The target was a serine-threonine/tyrosine-protein kinase catalytic domain-containing protein from Pentapetalae, possibly just one domain of it.

Target sequence: MTDVYSYGIVLIETFTKKKPTSDIFDGEFTMRRWVFESFPNTITQIVDIDLVNRVEENVQAKESFFKSIMGLALECTEELPEERPNMKDVLIRLKKIRNEYFKSIS

Starting nanobody, numbered sequentially along the chain: QVQLVESGGGLVRTGGSLRLSCAASGSDLSFFFTKWYRQAPGLQREWIATINFDGGVSYASSVEGRFTGSRENEETVYLYLNNLEPEDTAVYYCEVLDSKTLERYWGQGTQVTVSS

Folding the sequences together gives this model.
């Protein structure tokens, strides 16, 4: 249960390469708010540049993948714990997101 | 200005099914979450499900396996209520979150009544 929130933070950190302790975050401007305000049209602006440039696939497929990952991370980091998915459902969602991405580039 | 309308509620017997709809309208719609909540008399509002922009759904454990959410488009989502029980009796609300202002919008709710 508490692991879901931490997993959501890890997802954000993994794809943005920013830690929640980064200097750009303060009491008013949190990592969650940063992701939320970039959604959906500017989400690729917060994704780590190496991840965006490494992938030689369809631009739309990459954007959809990153949007779906960040959307799930926002569900995992909901302020109210009871509104977060459980870990089983998070893993099912991740597998679905991954499968849709591979389907879109094949 | 966002307007939300829930519909599809009604009176149903135990074991019955209903389909609830949440339709959003307004200019410059920019939502990525639509959430379903319910509130029974004398109880706190209860989160039921979150339907993400990509159609992914997360459920509260109390309804998992019985309720199914789906997204038709940016403006419309459904909540299918199956195997209804008397404790599912409540007013059901949808909520959207404006991604730019972080303001939440609620509909007026739709009543679901499950008789034994």
């Amino acid at each position: 249960m508490t692991d879901v929130y931490s997993y959501g933070i890890v997802l954000i950190e993994t794809f943005t390469k920013k830690k929640p302790t980064s200097d750009i975050f303060d009491g008013e401007f949190t990592m969650r708010r940063w992701v939320f305000e970039s959604f959906p049209n500017t989400i690729t602006q917060i994704v780590d540049i190496d991840l965006v440039n490494r992938v030689e696939e369809n631009v739309q497929a990459k954007e959809s993948f990153f949007k779906s990952i960040m959307g799930l991370a926002l569900e995992c980091t909901e302020e109210l714990p009871e509104e977060r998915p459980n870990m089983k459902d998070v893993l099912i969602r991740l597998k679905k997101i991954r499968n849709e991405y591979f389907k879109s580039i094949s | 200005q966002v307007q939300l309308v829930e519909s599809g509620g009604g009176l149903v017997r135990t074991g019955g099914s209903l389909r609830l709809s949440c339709a959003a309208s307004g200019s410059d719609l920019s939502f990525f979450f639509t959430k379903w909540y319910r509130q029974a008399p004398g109880l706190q509002r209860e989160w039921i499900a979150t339907i993400n922009f990509d159609g992914g759904v997360s459920y509260a454990s109390s309804v998992e396996g019985r309720f199914t959410g789906s997204r038709e488009n940016e403006e419309t989502v459904y909540l299918y209520l199956n195997n209804l029980e008397p404790e599912d009796t409540a007013v059901y609300y949808c909520e959207v979150l404006d991604s730019k202002t972080l303001e939440r919008y609620w509909g007026q709710g739709t009543q679901v009544t499950v008789s034994s």

All structures and binding outcomes here were predicted by a model, and none was measured in an experiment.

The first design combined K35T, N52S, F53E and S58Q and was much less likely to bind than the starting nanobody, by the model. In the starting binder, K35 in CDR1 formed salt bridges with the target's E78 and E83. In CDR2, N52 hydrogen-bonded to the target's E75 and G71 backbone, F53 lay against its F39, K67 and S68, and S58 hydrogen-bonded to its E75 and R93. The edited binder had no reliable placement, and with charge, hydrogen bonding and aromatic packing altered together, no single edit could be blamed.

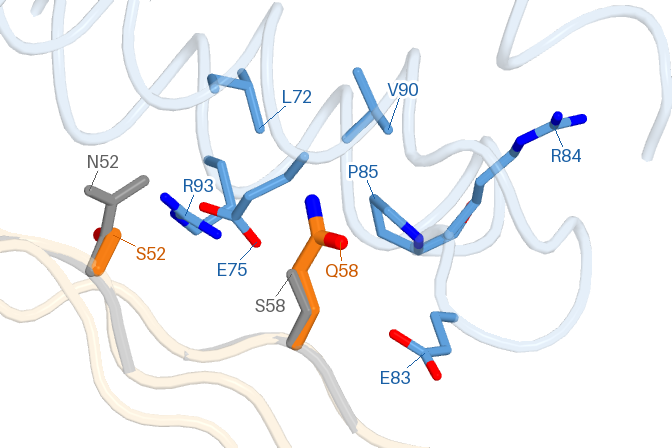
S58Q and N52S laid onto the earlier pose near target E75, E83 and R93, with old side chains gray, new ones orange and target residues blue. Dashes in these pictures mark polar contacts in a single prediction; some don't hold up in repeat predictions, and the text doesn't count them.

N52P, made alone on the starting nanobody, was expected to hurt badly. The asparagine had nestled against the target's G71, bonding to that backbone and to E75. Proline has no hydrogen-bond donor and also constrains the loop, either of which could explain why the model no longer settled on a pose.

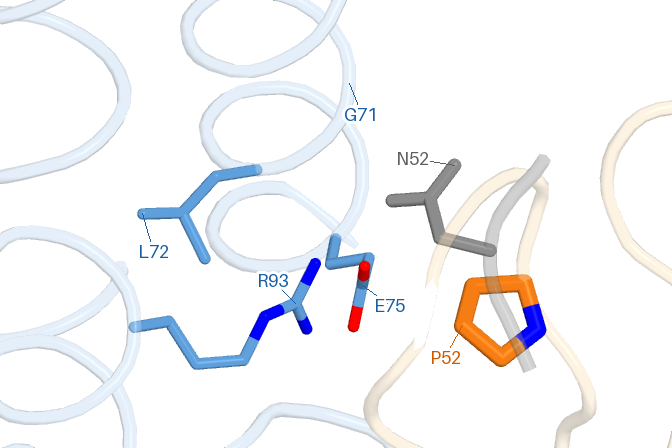
N52P beside target G71, L72, E75 and R93.

With F33L and S58N, the nanobody was less likely to bind, by the model. F33 in CDR1 had rested on the target's L74 and E75, whereas the smaller leucine only grazed E75 and E78. N58 traded the serine's bonds to target E75 and R93 for one to the E83 backbone and a contact with P85, and the binder's F53 lost touch with target S68. Looser packing at position 33 was a plausible cause, though this pair could not establish it.

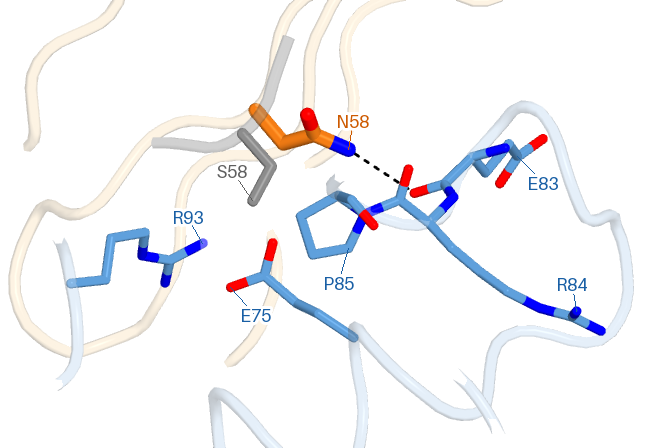
S58N among target E75, E83, P85 and R93.

Pairing F53Y with D54E was expected to hurt greatly. These CDR2 neighbours had met the same target helix, F53 touching K67 and S68 as well as nearby F39, and D54 hydrogen-bonding to S68. Adding a hydroxyl and lengthening an acid by one carbon are both conservative changes, yet no convincing complex emerged, and their effects could not be separated here.

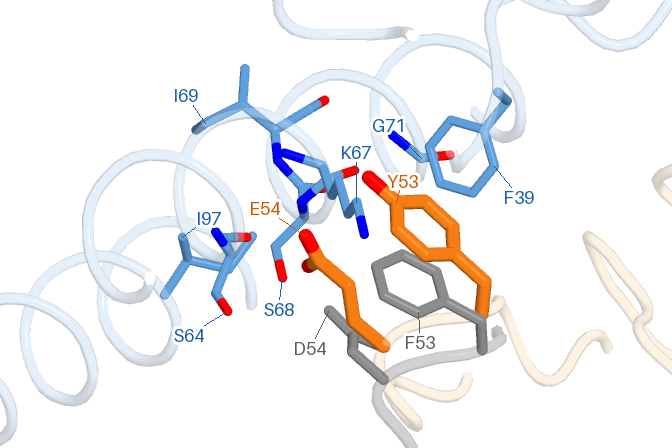
F53Y and D54E laid onto the earlier pose near target F39, K67 and S68.

Next came K35Q with S58I, which by the model made binding far less likely. Glutamine removed the positive charge facing the target's E78 and E83, and isoleucine removed the hydroxyl that had bonded to its E75 and R93. Either loss might matter on such a charged surface, but the binder's position was too uncertain to show new contacts.

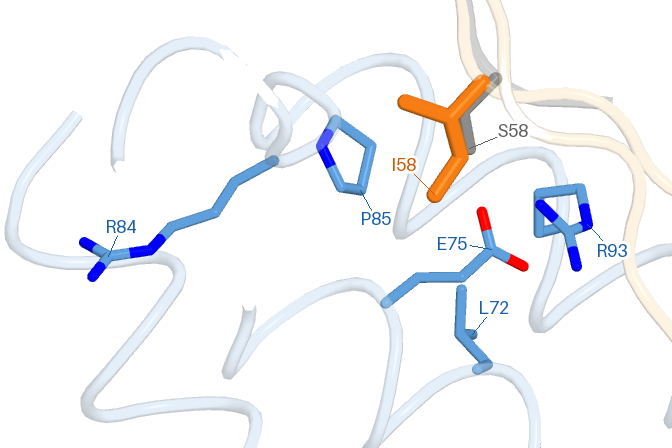
S58I laid onto the earlier pose near target E75, P85 and R93.

A design carrying K35R, F53R, D54N and S99T was also expected to hurt severely. The nanobody took up a different pose. R35 bonded to the backbone of target I24 and D26 in place of the lysine's glutamate partners, while R53 and N54 found no lasting contact. In CDR3, S99 had only brushed the target around F36 and P40, and T99 now lay on target F29. Making CDR2 more positive while removing its phenylalanine may have disfavored the original site, although no edit was isolated.

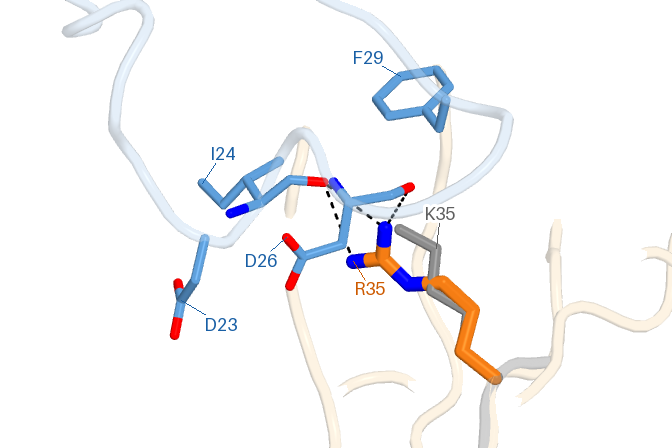
K35R near target I24, D26 and F29, with the old binder laid onto the new pose.

D54R together with S99T left the nanobody much less likely to bind, by the model. The first edit reversed the charge of the residue that bonded to target S68, and the second added a methyl group at the edge of the interface near target F36, F39 and P40. No dependable pose was found.

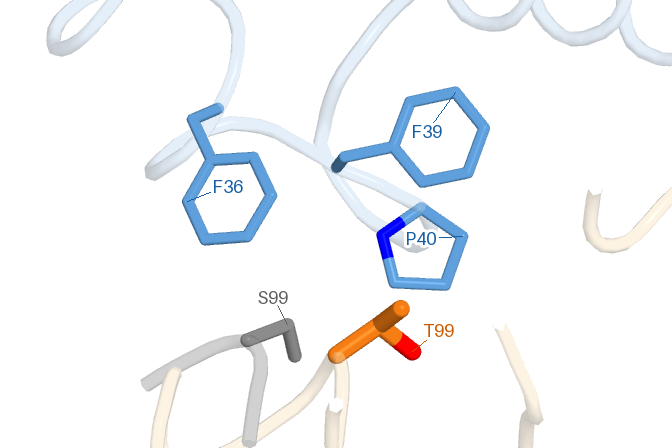
S99T laid onto the earlier pose near target F36, F39 and P40.

D54R by itself was expected to hurt heavily too. The model again could not place the binder, so this edit was sufficient for a loss of that size without S99T. The aspartate had bonded to target S68, with the target's K67 and R93 nearby. A long, positive arginine probably suited those basic surroundings poorly.

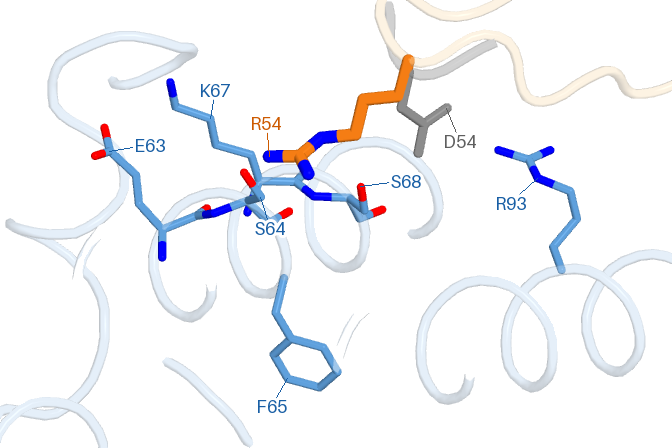
D54R laid onto the earlier pose near target K67, S68 and R93.

The single edit F33S made binding far less likely, by the model. The phenylalanine ring had covered the target's L74 and leaned on E75, and with serine there the complex had no well-defined arrangement. A small polar side chain presumably could not supply the hydrophobic surface that this patch needed.

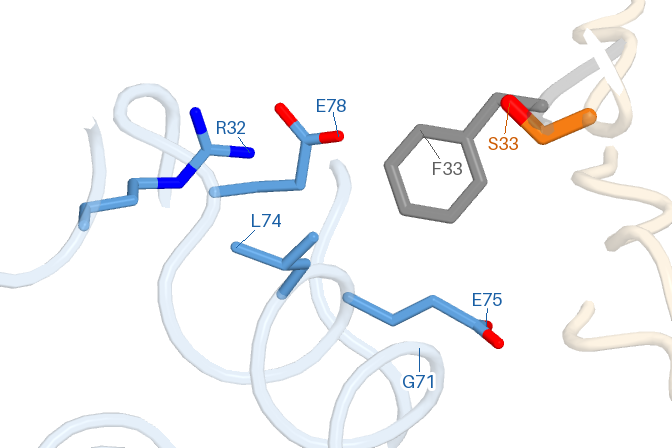
F33S laid onto the earlier pose near target G71, L74 and E75.

L97M, in CDR3, was expected to help, and this design replaced the starting nanobody as the current lead. Both leucine and methionine sat against the target's F36, so the contacts alone did not explain the gain. Methionine's flexible chain and polarizable sulfur may simply have fitted the aromatic ring better.

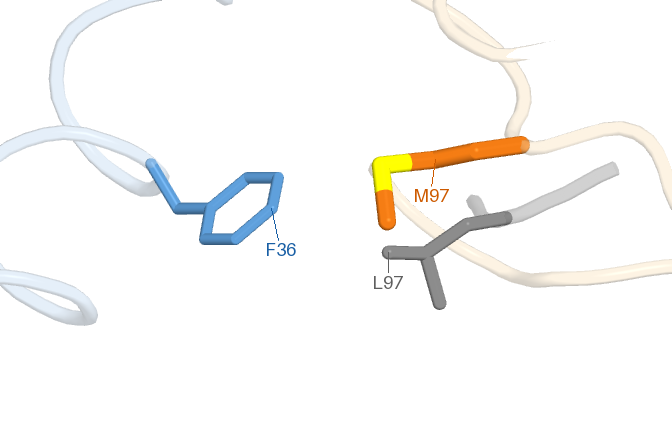
L97M beside target F36.

Adding K35H to the current lead was expected to hurt substantially. The lysine had paired with the target's E78 and E83, and with histidine the model lost any clear placement. Histidine is shorter and mostly uncharged at neutral pH, so it probably lacked the reach and charge for these glutamates. The result suggested that losing the lysine could also have accounted for the outcomes of the designs containing K35T and K35Q.

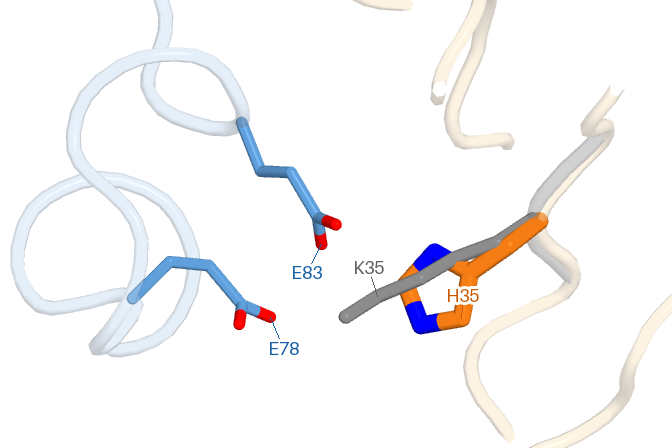
K35H laid onto the earlier pose near target E78 and E83.

F32E with N52I gave a design much less likely to bind than the current lead, by the model. F32 in CDR1 had lain against the target's F36 and F39, but the glutamate touched P40 instead. I52 still fitted against target G71 and E75, without the asparagine's hydrogen bonds. The cost could have come from a charge beside an aromatic patch, from leaving polar target groups without a partner, or from both.

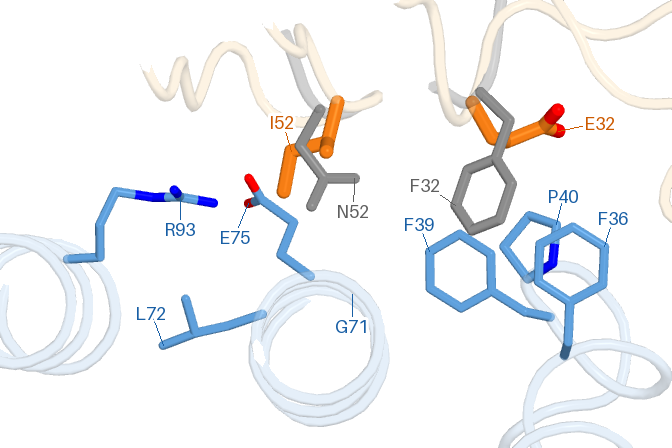
N52I and F32E with target F36, F39, P40, G71 and E75.

The combination of F32G and L102H was expected to help, and it became the current lead, with L97M retained. G32 gave up the phenylalanine's packing and only skimmed target F39 and P40. In CDR3, L102 had touched target F36 and P40, while H102 stayed on F36 and reached E37, hydrogen-bonding to it. Elsewhere, the binder's F33 spread onto target F39 and G71 and its S30 bonded to N41, although its N52 lost the bond to the G71 backbone. Glycine may have let CDR1 resettle, and histidine suited an aromatic residue beside an acid, but neither edit was tested alone.

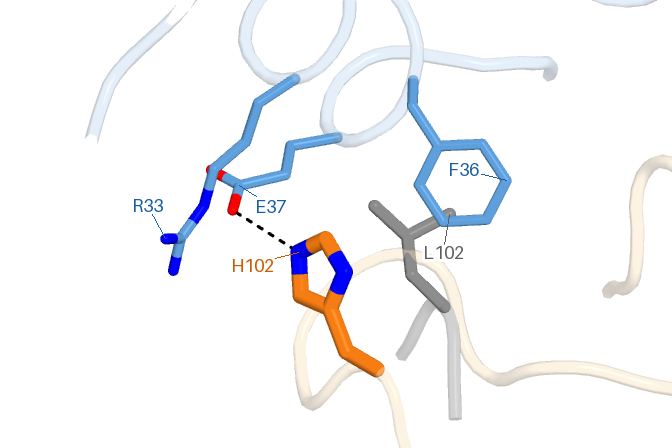
L102H near target R33, F36 and E37, with the old binder laid onto the new pose.

F53Y on this background left the predicted chance of binding about the same, and it was not kept. Tyrosine preserved the contacts with target F39 and K67 and added P40, while the binder's S99 lost a hydrogen bond to the F39 backbone. Either ring appeared acceptable. That cast suspicion on D54E in the earlier pair, although the background had changed since.

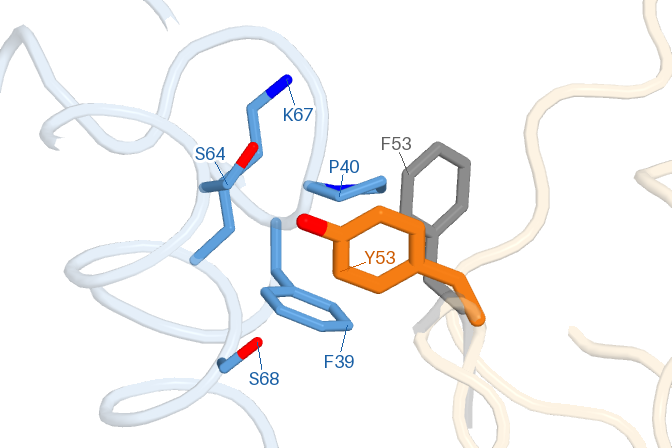
F53Y among target F39, P40, K67 and S68.

With K35R alone, the current lead became less likely to bind, by the model. Arginine kept the salt bridges to target E78 and E83, but other contacts shifted. The binder's S30 lost target N41 and its S99 moved from F36 and the F39 backbone to P40, while its H102 picked up that backbone and its S58 touched P85. Charge alone seemed insufficient, perhaps because the bulkier arginine nudged the binder out of its fit.

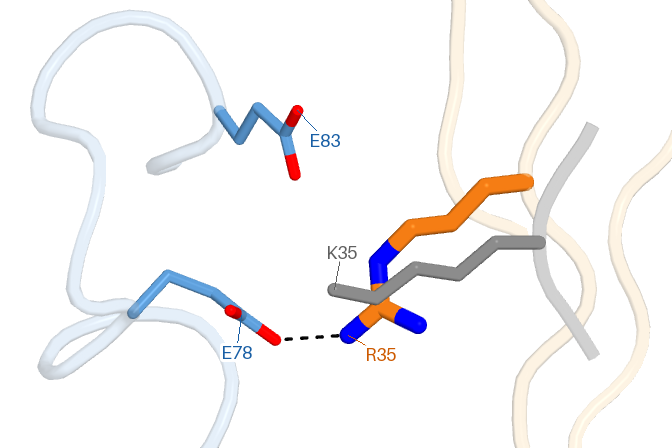
K35R facing target E78 and E83.

S30D and N52P together were expected to hurt. In CDR1, D30 lost the serine's hydrogen bond to target N41, and in CDR2, P52 lost the bond to E75, making only glancing contact there and with R93. The binder's S99 again slid toward target P40, and its H102 exchanged the bond to E37 for one to the F39 backbone. Proline's earlier result made it the likelier cause, though S30D could have contributed.

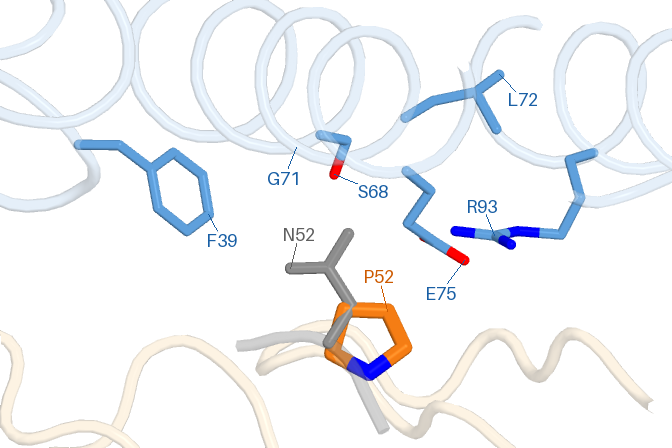
N52P near target G71, E75 and R93.

S58N alone was expected neither to help nor to hurt appreciably, so the current lead stood. As before, asparagine swapped the bonds to target E75 and R93 for the E83 backbone and P85. The binder's Y37 and T50 also lost their packing on target E83 and E75, respectively. The exchange looked roughly even, which pointed to F33L as the source of the earlier pair's loss, albeit on a different background.

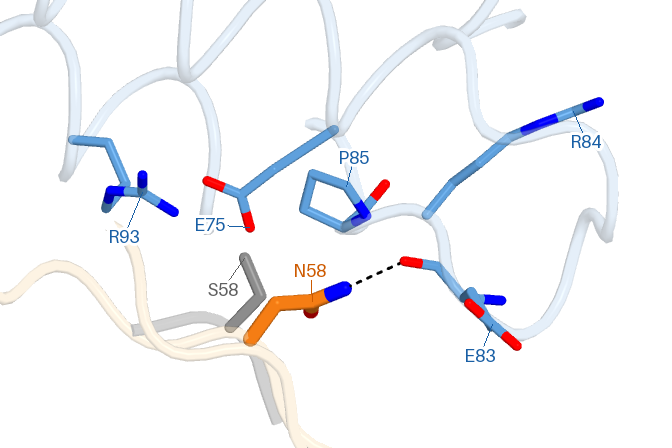
S58N with target E75, E83, P85 and R93.

A design with L29S, F33I, S58H and S99T was more likely to bind, by the model, and became the current lead. Position 29 in CDR1 made no persistent contact before or after. I33 held onto target F39 and L74 while giving up G71 and E75, and T99 kept the serine's contact with F36 and bond to the F39 backbone. H58 lost the bond to target R93 but retained one to E75, added one to the E83 backbone, and lay against E75, R84 and P85. The binder's N52 regained its bond to the G71 backbone and its packing on G71 and E75, while its Y37 and T50 lost packing. Histidine's mix of hydrogen bonding and ring surface was an appealing explanation, but the gain belonged to the edits as a group.

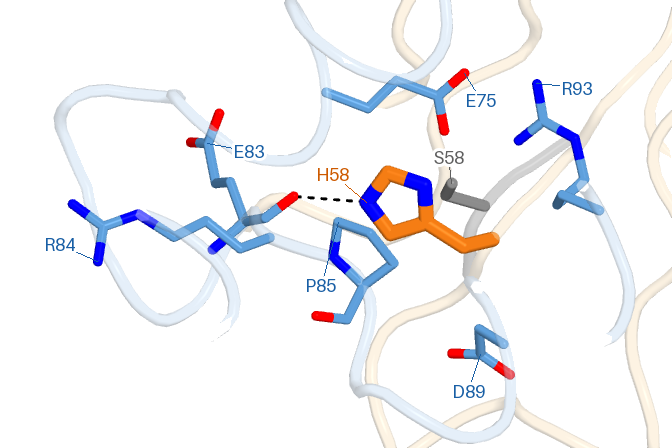
S58H among target E75, E83, R84, P85 and R93.

That design was the best overall, carrying L29S, F32G, F33I, S58H, L97M, S99T and L102H. By the model, it was far more likely to bind than the starting nanobody, and its interface was predicted with confidence.

Final sequence: QVQLVESGGGLVRTGGSLRLSCAASGSDSSFGITKWYRQAPGLQREWIATINFDGGVHYASSVEGRFTGSRENEETVYLYLNNLEPEDTAVYYCEVMDTKTHERYWGQGTQVTVSS

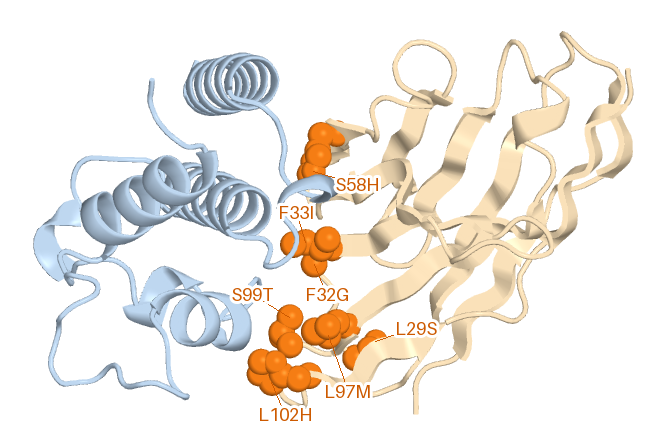
The final complex, with the target pale blue, the binder pale orange and side chains that differ from the start as orange spheres.

Against this target, the predictions favored precise polar partners for its acidic patch. Lysine at binder position 35 served target E78 and E83 better than arginine or histidine. Asparagine at 52 bonded to E75 and the G71 backbone, and every design replacing it fared worse. Aspartate at 54 met S68 and, in the final complex, formed a salt bridge with R93. Position 58 accepted serine or asparagine, with histidine in the best design. The framework's Y37 and W47 also met target E83, but were never varied.

The predictions also favored covering the target's exposed hydrophobic residues. That meant a sizeable nonpolar side chain at binder position 33 against L74 and F39, with phenylalanine or isoleucine in the leading designs and leucine doubtful. It also meant an aromatic ring at 53 against F39 and K67, and methionine at 97 against F36, joined in the best design by threonine at 99 and a histidine at 102 that reached E37. The ring at binder position 32 appeared dispensable, at least alongside L102H. The changes to avoid, by the model, were replacing K35, putting proline at 52, placing arginine at 54 and shrinking 33 to serine.